Substitutions in a minibinder against a putative Veillonella acyltransferase

Target, a putative acyltransferase from Veillonella, or possibly one domain of it: MKWSVEIYSELPETAREIRQVVFVEEQGFEEEFDAVDATAAHLVGFVDDEAVCTCRFFRETENSSVFIIGRVAVLKTHRGQQLGSKLILAAEDFIRVMGGVKNKLAAQVRAKGFYESLGYQAEGEEFDEEGCPHVWMTK

Starting binder, 85 residues: QKKKLSPFQQELFSNMKKLIKENPEEMKELLGEDYDKVLEDDEVFFEELIEVLKYLLGGSDDEIVIPENASPDHIDPIRITQLLQ

Folding the sequences together gives this model.
């Protein structure tokens, strides 16, 4: 099995399609794409040359050493193979090279355990995003 | 050295040069006589910078490629490839 990660400075079609399937069609989010897509770094994970997962990262504020990771999605057919973990770890590595010292993400509460397994810790109260409970997590 | 860098790649390599300057003992061991060359402001030494990137990413078995811009949809990827068991 071949695993590849590509990183882009613009939202690639493959990431757009994965997010459409996972967040819009599967989960019912209505406002999936936003202005951050234009400035974020985007990762796409490939298994045997098939695009199967994606995430993005960007600085919390201009010139900040704190980065936000978001839009983490794995196609249903490829879940349970630790690809989300591989992708997040790759993003963290690029963030470190970019001068990042702290990573943050707004996790869906049902995914809290996944991010805890990667060393993230929940901070603050849960909040609602389009009817889905979220919590900020940091590493 | 003839590869054109995207804005993302320029920022990445600029940060890498900063890390190289800040860690001279470790980077001189990695780069040897190329240490001073990779820090020159008006030159990009792709092969040496890719070697540093591989080191910083911790993947000795990884293939890291900066693809040529050969597709209408090409938008500056950096690709890292691993073979999984």
């Amino acid at each position: 099995m071949k695993w590849s990660v590509e990183i882009y400075s613009e939202l690639p079609e493959t990431a757009r399609e994965i997010r459409q399937v996972v967040f819009v069609e599967e989960q019912g989010f209505e406002e999936e794409f936003d202005a951050v897509d234009a400035t974020a770094a985007h990762l796409v994970g490939f298994v045997d040359d098939e695009a199967v997962c994606t995430c993005r990262f960007f600085r919390e504020t201009e010139n900040s050493s704190v980065f936000i990771i978001g839009r983490v999605a794995v196609l249903k057919t490829h879940r349970g193979q630790q690809l989300g973990s591989k992708l997040i770890l790759a993003a963290e590595d690029f963030i470190r090279v970019m001068g990042g010292v702290k990573n943050k993400l707004a996790a869906q509460v049902r995914a809290k355990g996944f991010y805890e397994s990667l060393g993230y810790q929940a901070e603050g109260e849960e909040f609602d995003e389009e009817g889905c409970p979220h919590v900020w997590m940091t590493k | 050295q003839k590869k054109k860098l995207s804005p993302f790649q320029q920022e990445l390599f600029s940060n890498m040069k900063k890390l190289i300057k800040e860690n001279p003992e470790e980077m001189k061991e990695l780069l040897g006589e190329d240490y001073d060359k990779v820090l020159e402001d008006d030159e990009v030494f792709f092969e040496e910078l890719i070697e540093v990137l591989k080191y910083l990413l911790g993947g000795s078995d990884d293939e890291i490629v900066i693809p040529e811009n050969a597709s209408p949809d090409h938008i500056d990827p950096i690709r890292i490839t691993q073979l999984l068991q």

The site has two adjoining parts. One is the target's N-terminal strand, Trp3 to Tyr8, with the loop residues Ser9 and Glu10 after it. The other is a helix bearing Asp93, Phe94, Arg96, Val97 and Met98, with Ala41, Phe57 and Arg59 nearby. The starting binder pairs its C-terminal strand with the target strand and lays its first and fourth helices against the target helix. All structures, and the effect of each sequence change, are computed predictions rather than measurements.

Variant 1. Changing aspartate 76 to threonine, proline 77 to leucine and arginine 79 to lysine is predicted to be damaging relative to the start. In the starting binder, Asp76 hydrogen-bonds to target Ser9, Pro77 rests on target Glu6 and Tyr8, and Arg79 forms a salt bridge with that glutamate. The variant has no reliable placement on the target, so the loss cannot be traced to a particular contact.

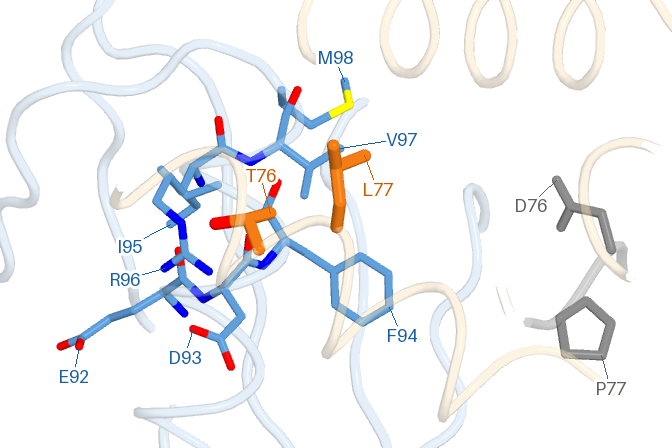
Proline 77 to leucine and aspartate 76 to threonine, laid onto the earlier pose, with old side chains gray, new ones orange and target Glu92 to Met98 blue. Only one of the repeated predictions is pictured each time, with dashes for its possible hydrogen bonds; the text goes by what most predictions agree on, which may be fewer bonds.

Variant 2. Glutamate 48 to asparagine, aspartate 62 to isoleucine and aspartate 76 to asparagine together score above the start. Only position 76, in the loop before the binder's last strand, touches the target steadily, and its asparagine keeps the hydrogen bond to the Ser9 backbone. Binder Arg79 gains a salt bridge with target Asp49, though it also nears target Lys2. Shedding negative charge beside target Glu10 may help, but no substitution is isolated. All three carry forward as the current lead.

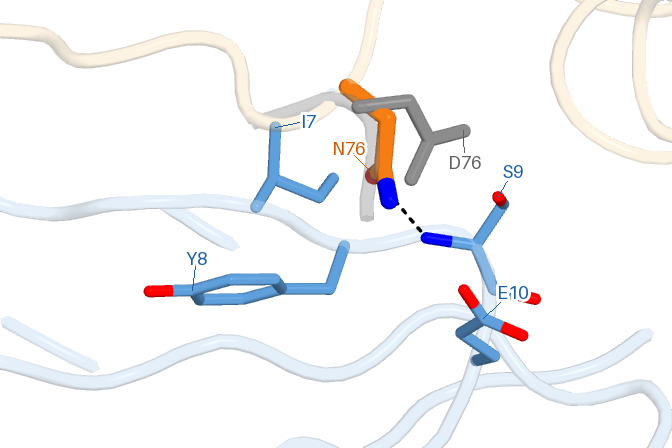
Aspartate 76 to asparagine, with target Ile7 to Glu10.

Variant 3. Arginine 79 to lysine with isoleucine 80 to leucine scores below the current lead. Lys79 still lies against target Glu6 but lacks arginine's salt bridges to Glu6 and Asp49. Leu80 only grazes target Val5, where isoleucine had backbone pairing as well as contact with target Phe94. Arginine's broad guanidinium group may span two carboxylates better, and β-branched isoleucine generally suits a strand better than leucine.

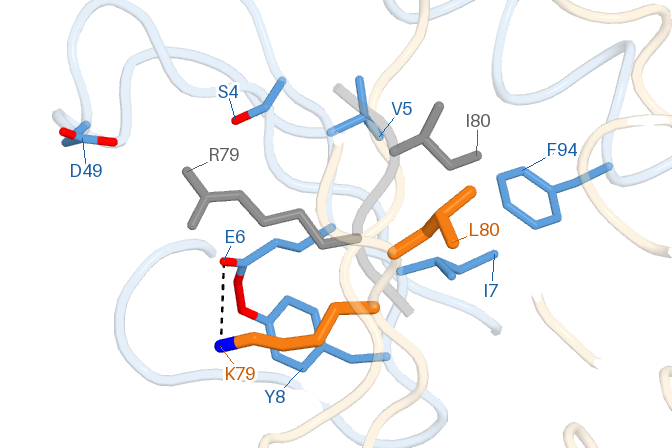
Arginine 79 to lysine and isoleucine 80 to leucine, with target Ser4 to Tyr8, Asp49 and Phe94.

Variant 4. Phenylalanine 8 to tryptophan, asparagine 76 to threonine and isoleucine 80 to histidine are predicted to be severely damaging. Phe8, on the binder's first helix, sits among target Ile7, Ser9, Ala41, Phe57 and Met98. The larger tryptophan keeps most of these neighbours but trades Phe57 for Tyr8. Thr76 loses the bond to target Ser9, and His80 loses both strand pairing and target Phe94, so several anchors are disturbed at once.

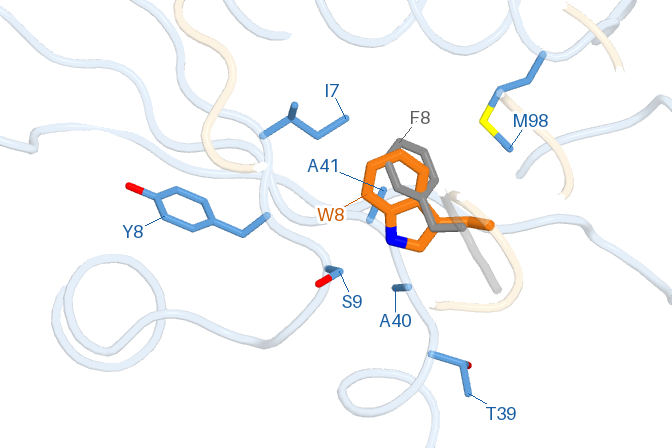
Phenylalanine 8 to tryptophan, with target Ile7 to Ser9, Thr39 to Ala41 and Met98.

Variant 5. Combining phenylalanine 8 to isoleucine, isoleucine 80 to arginine and leucine 84 to valine scores far below the current lead. No dependable pose emerges. Plausibly, isoleucine cannot fill the space of the Phe8 ring, and arginine brings charge to a position that faced target Phe94. Leu84 had touched target Met1, Trp3 and Lys86, but its share of the loss is unknown.

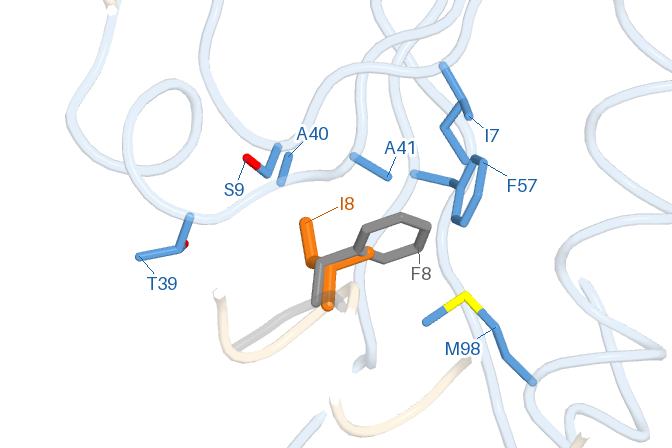
Phenylalanine 8 to isoleucine, with target Ile7, Ser9, Ala41, Phe57 and Met98 among the residues drawn.

Variant 6. Methionine 27 to phenylalanine and leucine 84 to isoleucine are predicted to be tolerated, scoring about level with the current lead. Position 27, in the second helix, stays off the interface. Ile84 still touches target Met1 and Trp3 but gives up the backbone bond to Met1 and the contact with target Lys86, which suggests that these tail contacts matter little. Neither substitution is kept.

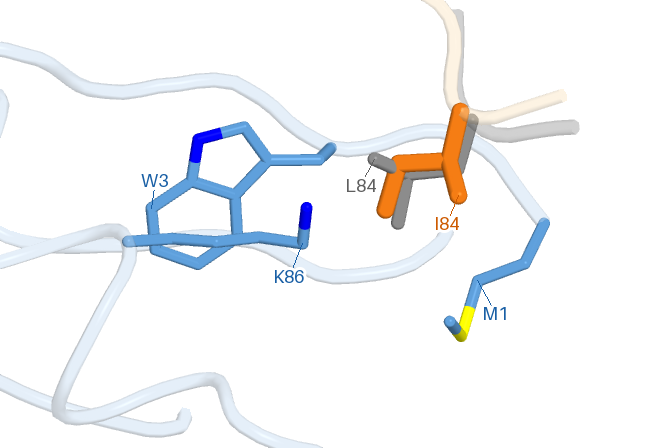
Leucine 84 to isoleucine, with target Met1, Trp3 and Lys86.

Variant 7. With phenylalanine 8 to leucine, leucine 53 to aspartate and threonine 81 to glutamate, the design falls far below the current lead. Its position on the target becomes uncertain. Leu53, in the fourth helix, lay at the fringe of target Phe94 and Val97, a nonpolar surface where a carboxylate is probably costly. Losing the ring at position 8, or Thr81's hydrogen bond to target Ser4, could also contribute.

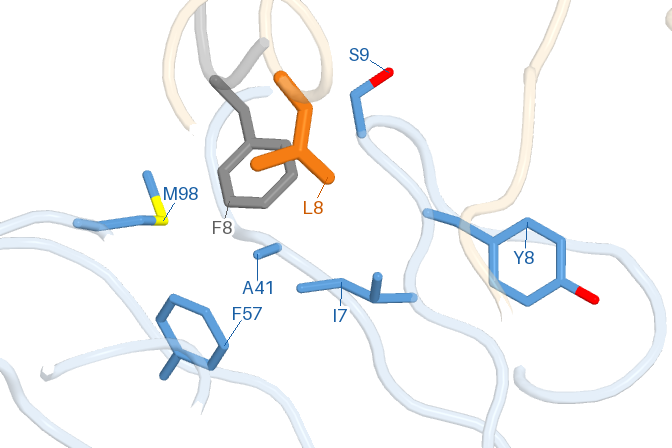
Phenylalanine 8 to leucine, with target Ile7 to Ser9, Ala41, Phe57 and Met98.

Variant 8. Glutamine 9 to phenylalanine with glutamate 11 to aspartate is predicted to be strongly advantageous. Binder Phe9 rests against target Ser9, which glutamine only brushed, while the shorter Asp11 keeps the salt bridge to target Arg59 and the contact with Met98. Further along this helix, Leu19 takes over from Leu12 against target Val97, and Asn15 shifts its hydrogen bond from the backbone of target Val97 to that of Met98. The helix may be better seated, although these modest changes do not fully explain so large a gain. Both substitutions join the current lead.

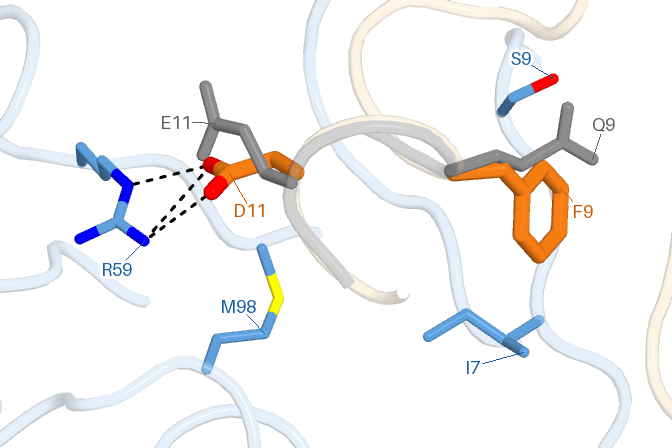
Glutamate 11 to aspartate and glutamine 9 to phenylalanine, with target Ile7, Ser9, Arg59 and Met98.

Variant 9. Serine 6 to arginine, aspartate 11 to lysine and arginine 79 to phenylalanine score far below the current lead. Arg6 finds the backbone of target Ser9 and Ala38, but Lys11 puts a positive charge beside target Arg59. Phe79 lies on target Glu6 and Tyr8 and cannot replace the salt bridges to Glu6 and Asp49. The loss of charge pairing at both places is the likely cause.

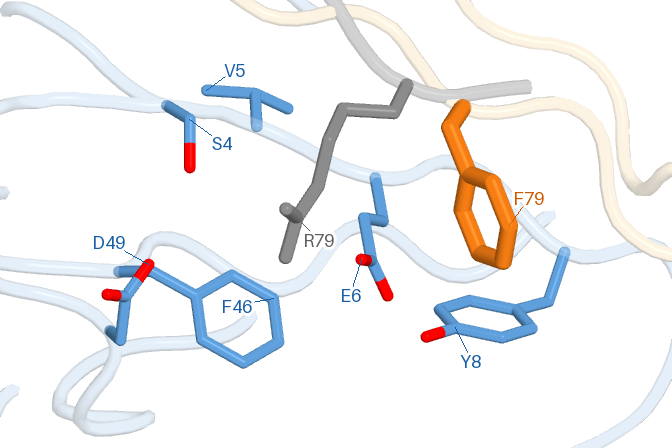
Arginine 79 to phenylalanine, with target Glu6, Tyr8 and Asp49 among the residues drawn.

Variant 10. Phenylalanine 8 to alanine, leucine 57 to lysine and isoleucine 78 to leucine are predicted to be very damaging. Of the ring's former partners, Ala8 reaches only target Ala41. Lys57 exchanges contact with target Phe94 for a salt bridge to Asp93, and Leu78 preserves backbone pairing with target Ile7. The emptied pocket at position 8 probably outweighs the new charge pair.

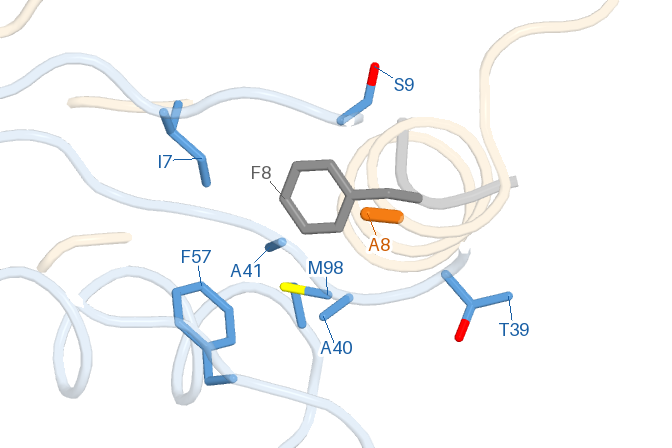
Phenylalanine 8 to alanine, with target Ile7, Ser9, Thr39 to Ala41, Phe57 and Met98.

Variant 11. The combination of phenylalanine 8 to asparagine, asparagine 76 to aspartate and glutamine 82 to arginine lands far below the current lead. Asn8 hydrogen-bonds to target Ser9 but abandons the nonpolar pocket. Asp76 holds target Ser9 yet loses the bond that Asn76 makes to Glu10 in the lead, while Arg82 keeps backbone pairing with target Trp3. A polar contact appears to be a poor exchange for the buried ring.

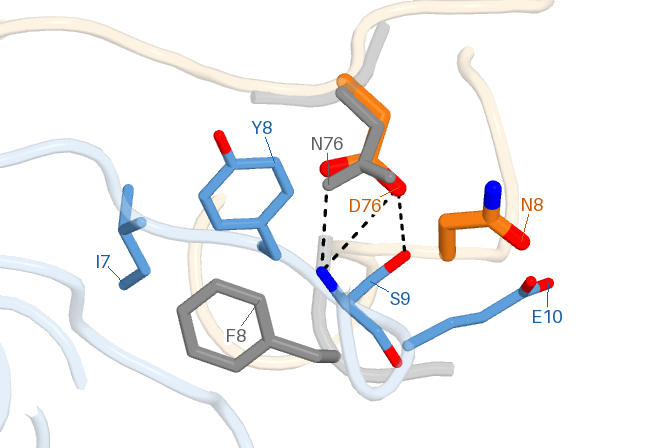
Phenylalanine 8 to asparagine and asparagine 76 to aspartate, with the old binder laid onto the new pose beside target Ile7 to Glu10.

Variant 12. Threonine 81 to isoleucine with leucine 84 to proline is predicted to be advantageous. Ile81 lies against target Ser4, giving up threonine's hydrogen bond there and its contact with target Lys2, and binder Gln82 now settles against target Trp3. Pro84 has no lasting contact, but leucine had by now only skimmed target Met1. Isoleucine may firm up the strand, or proline may restrain the tail; the variant cannot distinguish the two. Both enter the current lead.

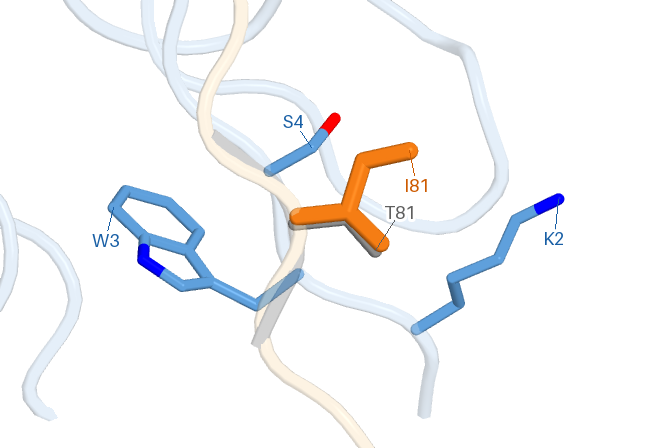
Threonine 81 to isoleucine, with target Lys2, Trp3 and Ser4.

Variant 13. Isoleucine 62 to methionine and asparagine 76 to aspartate score below the current lead. Position 62 is away from the target in both designs. Asp76 still bonds to target Ser9 and adds contact with Tyr8, but the bond to target Glu10 disappears. An amide can donate a hydrogen bond to glutamate and a charged aspartate cannot, which may account for the drop.

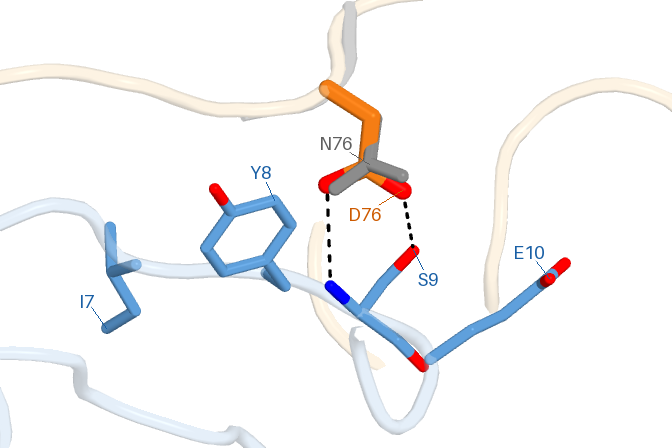
Asparagine 76 to aspartate, with target Ile7, Tyr8, Ser9 and Glu10.

Variant 14. Asparagine 15 to glutamine with proline 77 to lysine is predicted to be neutral. Gln15 still touches target Met98 but loses asparagine's hydrogen bond and contact with Val97. Lys77 stays against target Tyr8 and forms a salt bridge with Glu6. The changes may offset each other, or both may be minor. The current lead is unchanged.

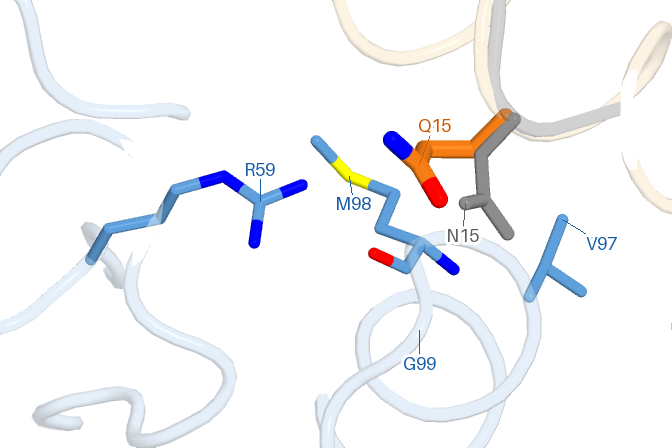
Asparagine 15 to glutamine, with target Arg59 and Val97 to Gly99.

Variant 15. Changing leucine 19 to proline and proline 77 to aspartate is predicted to be damaging. Pro19 loses leucine's contact with target Val97 and may distort the first helix, whose Asn15 also loses its bond to that valine. Asp77 keeps target Tyr8 but brings like charge close to Glu6, with which lysine had paired. Either effect could explain the result.

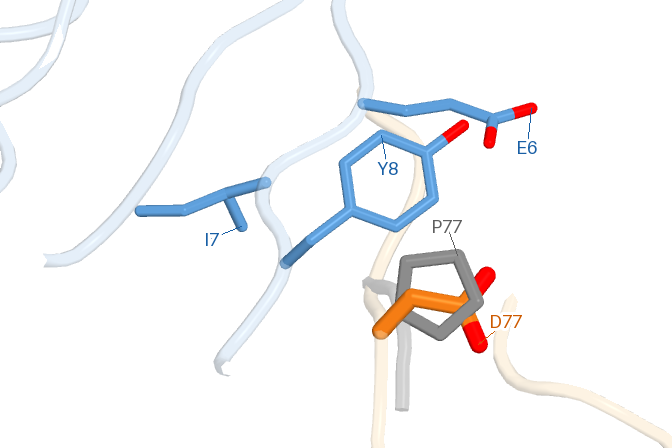
Proline 77 to aspartate, with target Glu6, Ile7 and Tyr8.

Variant 16. Asparagine 76 to aspartate, here with glutamine 82 to lysine, scores below the current lead. Asp76 retains its bonds to target Ser9 but sits close to the like charge of Glu10. Lys82 keeps backbone pairing with target Trp3 without glutamine's packing against it. Aspartate at 76 now accompanies a loss with different partner substitutions, strengthening the inference that this position prefers the neutral amide.

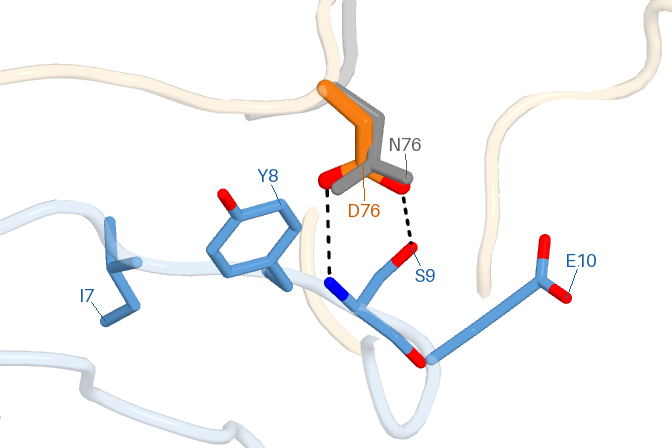
Asparagine 76 to aspartate, beside target Ile7 to Glu10.

Variant 17. Asparagine 76 to histidine and isoleucine 80 to serine are predicted to be severely damaging. Neither new residue keeps a stable contact, so the bonds to target Ser9, Glu10 and Val5 go, along with the packing on Phe94. The binder shifts, and its Ile78 no longer pairs with target Ile7. The strand seems to loosen once its loop anchor and hydrophobic side chain are both removed.

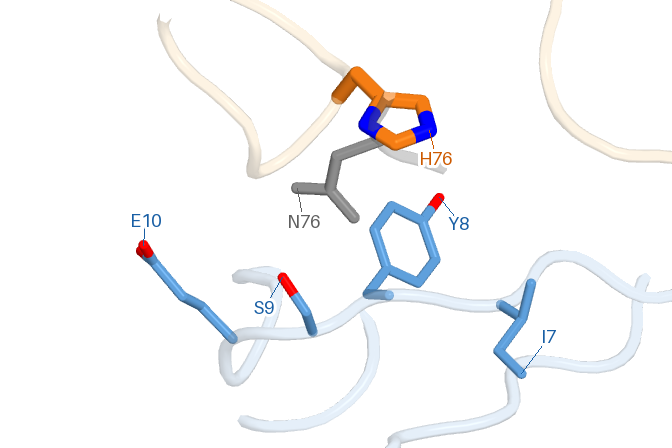
Asparagine 76 to histidine, with target Ile7 to Glu10.

Variant 18. Aspartate 11 to isoleucine with leucine 56 to alanine scores far below the current lead. Ile11 still touches target Met98 but cannot form the salt bridge to Arg59. Ala56 keeps its backbone bond to target Arg96 and its contact with Val97, though with less nonpolar surface. Binder Leu19 and Leu53 also lose target Val97 and Phe94, respectively. The missing charge pair and thinner packing may both contribute.

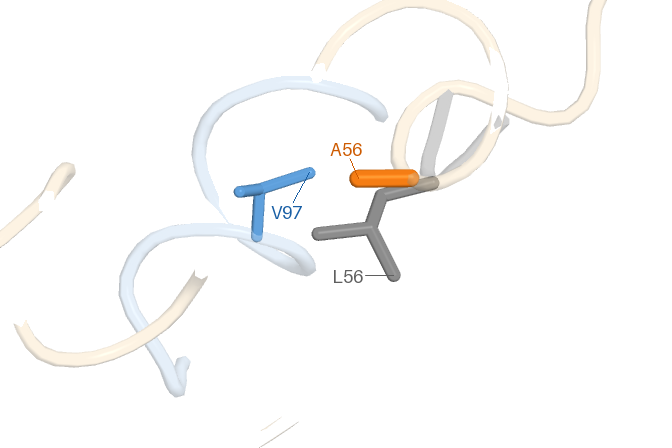
Leucine 56 to alanine, with target Val97.

The best design overall is variant 12, which has a confidently modelled interface and scores far above the start. It carries Phe9, Asp11, Asn48, Ile62, Asn76, Ile81 and Pro84.

Final sequence: QKKKLSPFFQDLFSNMKKLIKENPEEMKELLGEDYDKVLEDDEVFFENLIEVLKYLLGGSDIEIVIPENASPDHINPIRIIQLPQ

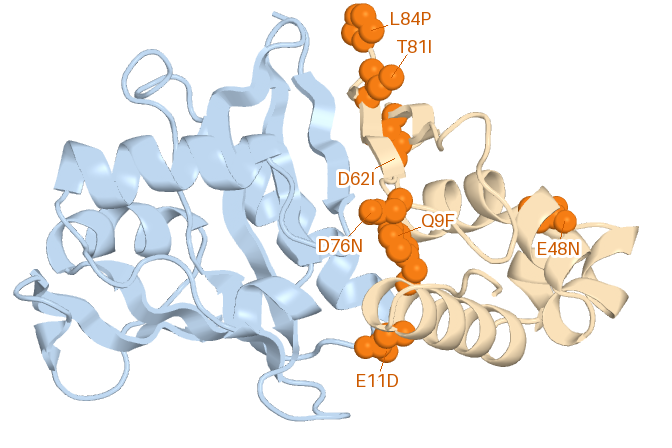
The whole final complex, with the target pale blue, the binder pale orange and side chains that differ from the start as orange spheres.

Because substitutions were always made in groups, the preference at any one position is an inference. On the first helix, the predictions favor phenylalanine at binder position 8, filling the pocket formed by target Ile7, Ala41, Phe57 and Met98; every variant with a larger, aliphatic or polar replacement scores far lower. They favor an acid at 11 opposite target Arg59, and the largest gain pairs aspartate there with phenylalanine at 9. Binder leucines 12, 19, 53, 56 and 57 provide nonpolar cover for target Phe94, Val97 and Met98.

Along the target's N-terminal strand, the predictions favor unbroken backbone pairing from binder positions 78, 80 and 82. The preferred side chains are asparagine at 76 for target Ser9 and Glu10, arginine at 79 for target Glu6 and Asp49, and isoleucine at 80 for target Phe94. Isoleucine at 81 is favored together with proline at 84, although the tail's own contacts appear dispensable. The changes to avoid are acids at 76 or 77, a positive or nonpolar residue at 11, proline within the first helix, and small or charged side chains against the target's nonpolar patch.